# Side-chain changes in a nanobody against a Frigidibacter HPt domain-containing protein

The target was an HPt domain-containing protein from Frigidibacter, possibly just one domain of it.

Target sequence: MIASRLSALRIRFLDVLEGRLTEVELLRDRLDMGDRSEESRVESVRAICFAAHKTLGVAATLGFADLGMLSQRVELAATDYLDRREPPTTARMVVALTDDMLDEMALILARAGR

Starting nanobody, numbered sequentially along the chain: EVKLVESGGGLVQPGGSLRLSCAASGSNIILYTMGWYRQTPGKQRDLVADISILGRTNYGDSVKGRFTISRDNTKNTVYLQMNSLKPEDTAVYYCYGLDKSGDEYWGQGTQVTVSS

Here is the predicted structure of the unmutated complex.
Amino acid sequence: MIASRLSALRIRFLDVLEGRLTEVELLRDRLDMGDRSEESRVESVRAICFAAHKTLGVAATLGFADLGMLSQRVELAATDYLDRREPPTTARMVVALTDDMLDEMALILARAGR
Amino acid sequence: EVKLVESGGGLVQPGGSLRLSCAASGSNIILYTMGWYRQTPGKQRDLVADISILGRTNYGDSVKGRFTISRDNTKNTVYLQMNSLKPEDTAVYYCYGLDKSGDEYWGQGTQVTVSS
Repeated sequence: MIASRLSALRIRFLDVLEGRLTEVELLRDRLDMGDRSEESRVESVRAICFAAHKTLGVAATLGFADLGMLSQRVELAATDYLDRREPPTTARMVVALTDDMLDEMALILARAGR
Repeated sequence: EVKLVESGGGLVQPGGSLRLSCAASGSNIILYTMGWYRQTPGKQRDLVADISILGRTNYGDSVKGRFTISRDNTKNTVYLQMNSLKPEDTAVYYCYGLDKSGDEYWGQGTQVTVSS
């Protein structure tokens, strides 16, 4: 029925979110290390941007409005960084917004018993 | 809506320490990312440090290892411990808060001057 499909969708999203949290934490830590090359920083920001984009697309649909909003802010900041827009978005700004998104993921998972 | 008031700025010698406080009112900061920016005349505001709701911290490269951000949600206050101060740390320091809706809140700033 429709209700059981929505429950299955939510369960699958939470499984995906557990893996994404771990992946993004690693990328965030790599970005936070000040001695990494510009190529490494760009690679990490691009991967964070992609993870935020995928999270935004599903979070709003499944009723995780705060996560959707935080993911959008990460995607926008990461895009600004990658496009080298003025005034410049720094890697530290991307880290800060990523931390907000990571915290919301952790809170959602905790509320769901994960 | 939160109101932020900084204190603890002043004049200090190179190598000295200061502790800035940011007292919040109007809302509980437990649901806010909090932080500190600084600005020198003619320059844009620079991130000094921030601290997420669950306590993840992020520091500007020039202050990492010397400054420590902390939050005390029971006192609705954020702190910046500044050690090994240098003349280049001279700036106006602003407390900053960000709620989950993306709204930004700023204090009035407190002057820190590091000089002989």

All structures and binding outcomes here were computed, and none was checked by experiment.

## 1. Position 54

The first candidate changed L to A at position 54 in CDR2. The leucine packed against target D103 and L107, and its backbone hydrogen-bonded to that aspartate.

Relative to the parent (the best design so far, here the starting nanobody), predicted affinity fell sharply. No reliable binding pose emerged, and the parent stayed. Alanine could still offer the backbone bond, so the missing side-chain packing was the likelier problem.

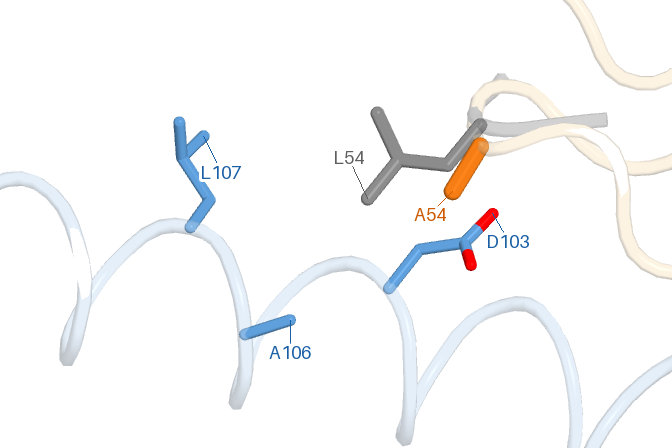
L to A at position 54 near target D103, A106 and L107, with the old side chain gray, the new one orange and target residues blue. Only one of the repeated predictions is pictured each time, with dashes for its possible hydrogen bonds; the description keeps to bonds found in a majority of the models.

## 2. Position 53

Next came I to N at position 53 in CDR2, where the isoleucine hydrogen-bonded to target D103 through its backbone.

The modelled interface was much worse than the parent's, with no dependable pose, and the substitution was dropped. A backbone contact alone did not explain this. The branched, hydrophobic side chain may have helped hold the loop in shape.

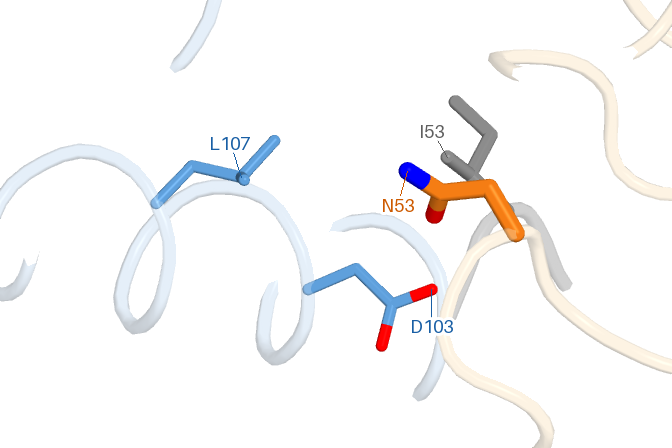
I to N at position 53, beside target D103 and L107.

## 3. Positions 52, 59 and 99

This candidate combined S to R at position 52, Y to K at position 59 and D to N at position 99. In CDR2, S52 hydrogen-bonded to target D103 and the Y59 backbone to target R92. The binder's D99, in CDR3, only grazed target R73.

The variant showed a large predicted loss in affinity and could not be placed with confidence, so the parent stayed. Arginine may have crowded the serine's site, or lysine may have been repelled by target R92, but the three effects could not be separated.

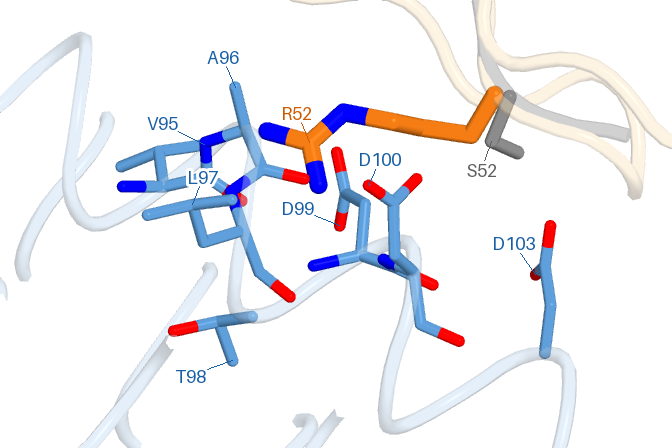
S to R at position 52, overlaid on the parent's pose near target A96, D99, D100 and D103.

## 4. Positions 32, 100 and 102

Here the substitutions were Y to R at position 32 in CDR1, plus K to R at position 100 and G to Q at position 102 in CDR3. Y32 had no persistent target contact, and G102 only brushed target R73. K100 packed against target D66, formed a salt bridge with target E104 and sat near the like-charged target R111.

Predicted affinity rose, and this candidate became the parent. Binder R32 formed salt bridges with target D66 and E104 and packed against target L70 and D100. Binder R100 kept the packing on D66 and now paired with its charge, losing both the E104 bridge and the proximity to R111. Binder Q102 lay against target L70 and R73 and hydrogen-bonded to target D100.

Long side chains with polar tips plausibly suited this patch, covering a leucine while reaching the surrounding acids. The credit belonged to the set, since none was added alone.

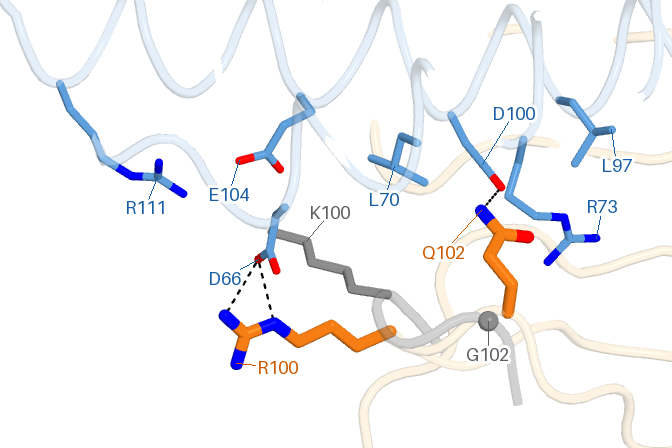
K to R at position 100 and G to Q at position 102, with target D66, L70, R73, D100, E104 and R111.

## 5. Position 56

The substitution was R to N at position 56 in CDR2. The arginine formed salt bridges with target E25 and D103 and packed against target D99 and L102.

The computed interface was far poorer, with no trustworthy pose, so the arginine stayed. Asparagine is short and neutral, and presumably could neither span the two acids nor balance their charge.

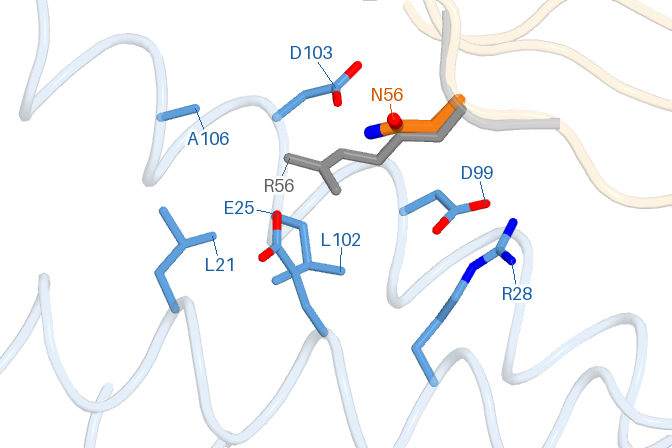
R to N at position 56, overlaid on the parent's pose near target E25, D99, L102 and D103.

## 6. Position 52

This candidate changed S to T at position 52, adding a methyl group to the residue that hydrogen-bonded to target D103.

The result was a predicted loss in affinity, and the parent was kept. Threonine preserved the hydrogen bond and packed against target D99 and D103. Elsewhere, binder N58 gained packing on target R92 and binder D50 was no longer close to target D99, but binder R32 lost its salt bridge to target D66. The extra bulk may have nudged the binder into a less favorable position, despite the added contacts.

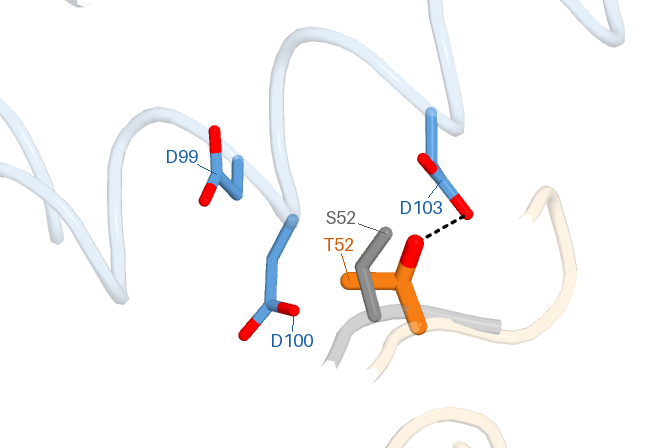
S to T at position 52, with target D99, D100 and D103.

## 7. Position 54

Next was L to I at position 54, replacing the leucine that lay against target D103 and L107 with its isomer.

Predicted affinity was greatly lowered, no convincing pose was found, and the leucine stayed. Together with the alanine result, this suggested that hydrophobic character was not enough. Isoleucine branches closer to the backbone, which could have spoiled either the packing or the loop's shape.

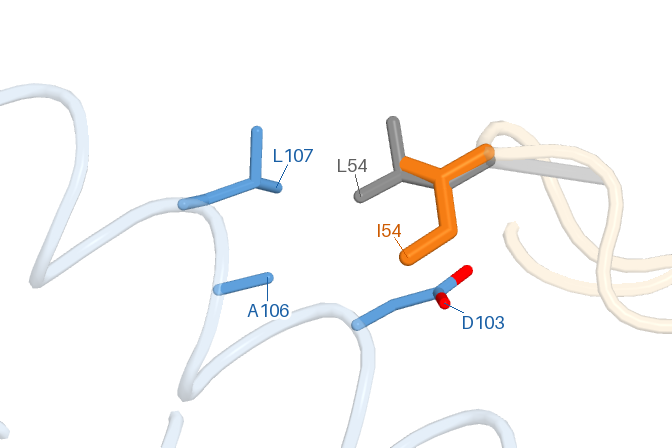
L to I at position 54, overlaid on the parent's pose near target D103, A106 and L107.

## 8. Position 56

Here R to Y at position 56 put an aromatic ring in place of the arginine bridging target E25 and D103.

The modelled interface was much worse and its pose uncertain, so the candidate was set aside. Tyrosine offered bulk and a hydrogen-bonding group but, like asparagine, no charge. Both results pointed toward a need for a long, positive side chain.

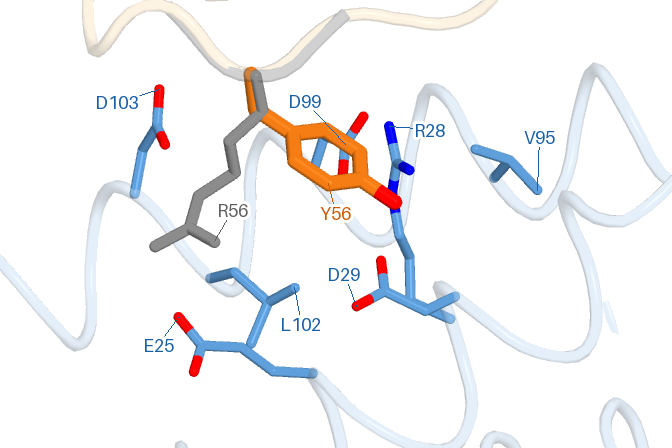
R to Y at position 56, overlaid on the parent's pose near target E25, R28, D99 and D103.

## 9. Position 31

The substitution was L to G at position 31 in CDR1. The leucine made no lasting contact with the target.

This variant gave a large predicted gain in affinity and became the parent. Glycine made no lasting contact either, so direct interactions did not explain it. Its backbone freedom may have let CDR1 settle better around the neighboring R32 and T33.

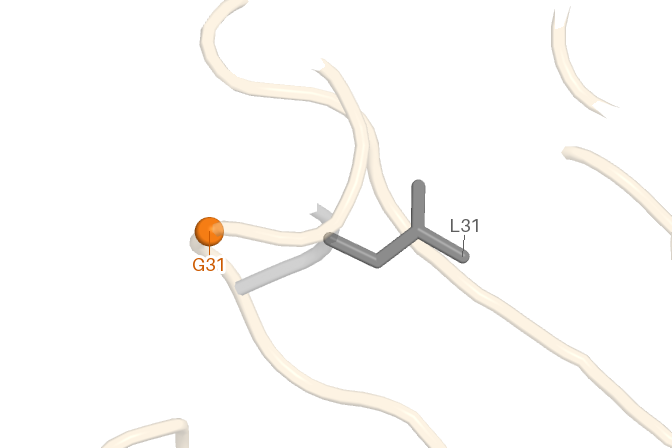
L to G at position 31, with the old binder overlaid on the new pose and no target residue near enough to draw.

## 10. Positions 50, 56 and 98

This candidate combined D to G at position 50, R to Y at position 56 and L to V at position 98. In the parent, D50 of CDR2 grazed target A96 and L98 of CDR3 grazed target D100, while R56 still bridged target E25 and D103.

Predicted affinity dropped steeply, leaving no reliable pose, and the parent stayed. Tyrosine at 56 had done the same by itself on the previous parent, so little could be concluded about the other two substitutions.

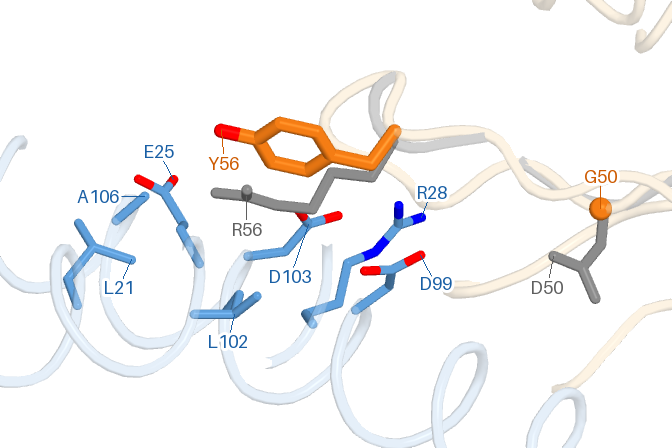
R to Y at position 56 and D to G at position 50, overlaid on the parent's pose with target E25, D99, L102 and D103.

## 11. Position 96

Next came Y to W at position 96, at the base of CDR3, where the tyrosine had no consistent target contact.

The computed interface was better, and the tryptophan was carried forward. It packed against target M93, probably because the larger ring could reach that flexible, hydrophobic side chain. Meanwhile binder R32 lost its salt bridges to target D66 and E104, and binder S52 lost packing on target D99. The new hydrophobic contact apparently outweighed those losses.

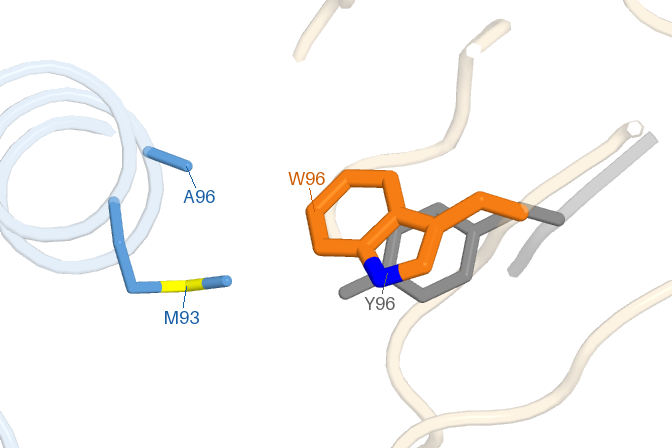
Y to W at position 96, beside target M93 and A96.

## 12. Position 101

The substitution was S to E at position 101 in CDR3. The serine's backbone hydrogen-bonded to target R73.

The variant showed essentially no change in predicted affinity, and the parent was retained. Glutamate kept the backbone bond but formed no salt bridge with the arginine. With the contact running through the main chain, the side chain seemed to matter little.

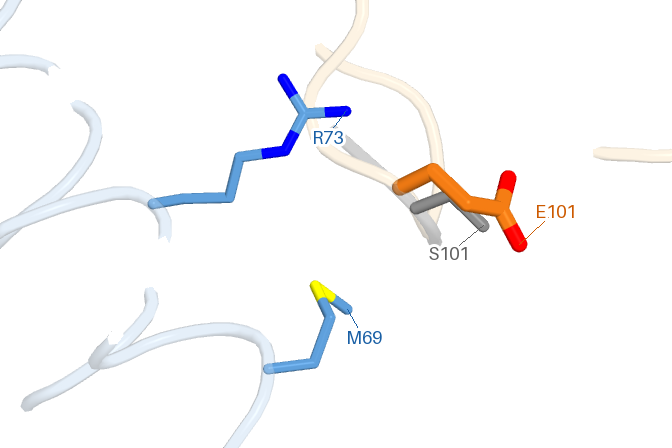
S to E at position 101, with target M69 and R73.

## 13. Positions 32, 52 and 58

This candidate carried R to L at position 32, S to A at position 52 and N to L at position 58. R32 packed against target L70 and D100, and S52 hydrogen-bonded to target D103. N58, in CDR2, hydrogen-bonded to target R92 and lay against target V95.

Predicted affinity was much lower, without a credible pose, and all three were dropped. Each removed a polar group from a highly charged interface. Losing two side-chain hydrogen bonds was a plausible cause, though no single substitution could be blamed.

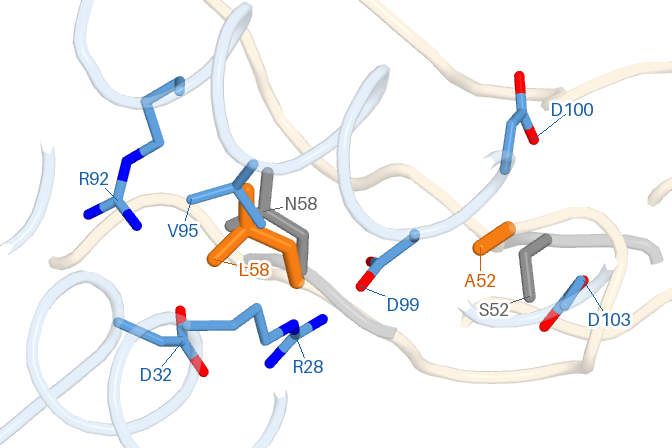
N to L at position 58 and S to A at position 52, overlaid on the parent's pose near target R92, V95, D100 and D103.

## 14. Position 50

Here the change was D to S at position 50. In the current parent, this aspartate sat close to the like-charged target D99.

The modelled interface was worse, so the aspartate stayed. Serine removed the like-charge pairing and only skimmed target A96. Binder R32 regained its salt bridge to target E104 but lost its packing on target L70, while binder S52 regained packing on target D99. The contacts gave no clear explanation, although uncovering L70 may have cost more than the charge relief was worth.

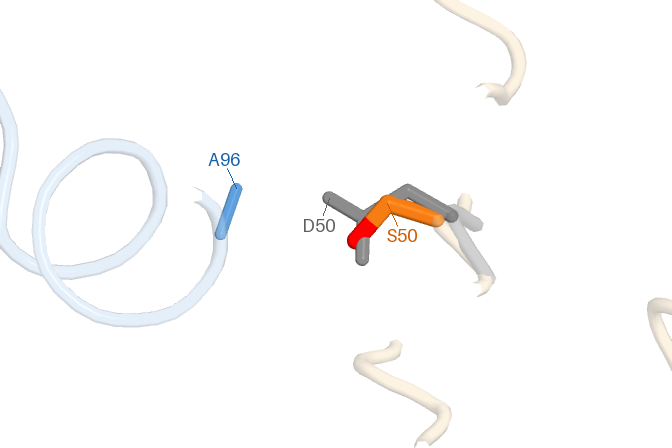
D to S at position 50, beside target A96.

## 15. Position 57

Next was T to V at position 57 in CDR2, whose backbone hydrogen-bonded to target R28.

Predicted affinity was about the same, and the parent was kept. The backbone bond survived, and binder R56 added packing against target E25. Valine has nearly the shape of threonine, so the hydroxyl appeared dispensable.

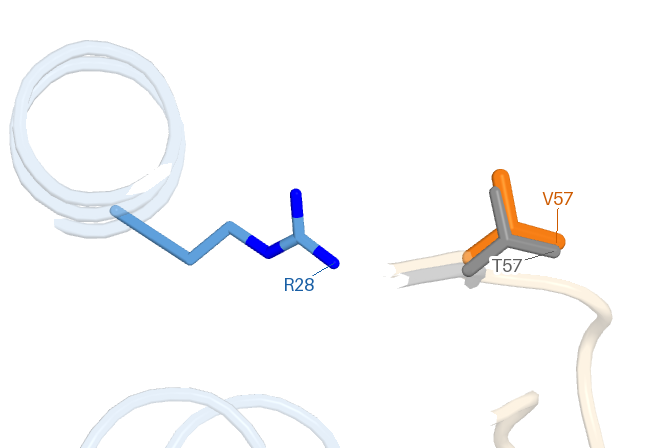
T to V at position 57, beside target R28.

## 16. Position 32

This candidate changed R to H at position 32. The arginine packed against target L70 and D100, by now without its earlier salt bridges.

Relative to the parent, predicted affinity fell sharply and no dependable pose remained, so the arginine stayed. Histidine is shorter, more rigid and mostly neutral. Arginine's reach and its charge near the target's acids may both have mattered, which would also fit the result for the combination containing leucine here.

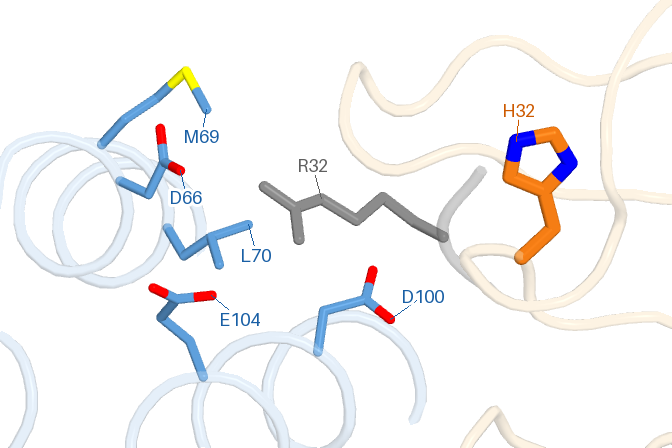
R to H at position 32, with target D66, M69, L70, D100 and E104.

## What the predictions favor for this target

The best design was candidate 11, with a confidently modelled interface and much better predicted binding than the start. It carried L to G at position 31, Y to R at position 32, Y to W at position 96, K to R at position 100 and G to Q at position 102.

Final sequence: EVKLVESGGGLVQPGGSLRLSCAASGSNIIGRTMGWYRQTPGKQRDLVADISILGRTNYGDSVKGRFTISRDNTKNTVYLQMNSLKPEDTAVYYCWGLDRSQDEYWGQGTQVTVSS

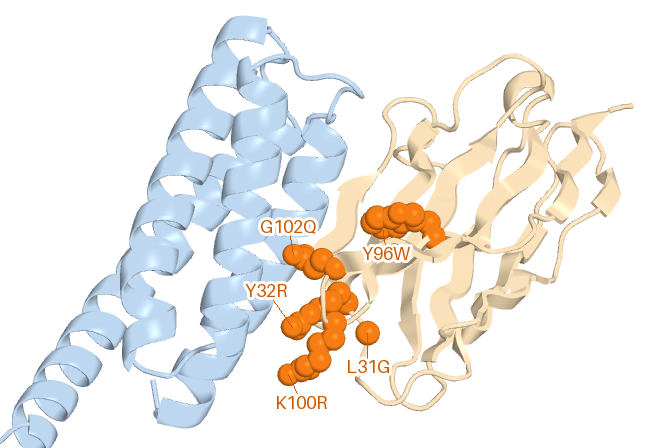
The final complex, with the target pale blue, the binder pale orange and side chains that differ from the start as orange spheres.

The predictions favored keeping CDR2 closely fitted around target D103. That meant a small hydroxyl side chain at binder position 52, isoleucine at 53, leucine at 54 against target L107, and arginine at 56 bridging target E25 and D103. Beside this core, binder N58, the Y59 backbone and D61 held target R92.

Around target L70, R73 and D100, the models favored long, polar side chains at binder positions 32 and 102, supported by hydrogen bonds from binder T33 to target D100 and a salt bridge from binder D103 to target R73. Binder R100 arrived with R32 and Q102 but kept no clear final contact. Tryptophan at 96 suited target M93, and glycine at 31 helped, probably indirectly. Positions 57 and 101, which bound through their backbones, each tolerated the one alternative tried.

The changes to avoid, by these predictions, were replacing arginine at 32 or 56 with a shorter or neutral residue, enlarging 52, making 53 polar, and shrinking or reshaping 54. Even the aspartate at 50, despite its like-charged neighbor on the target, was predicted to serve better than serine.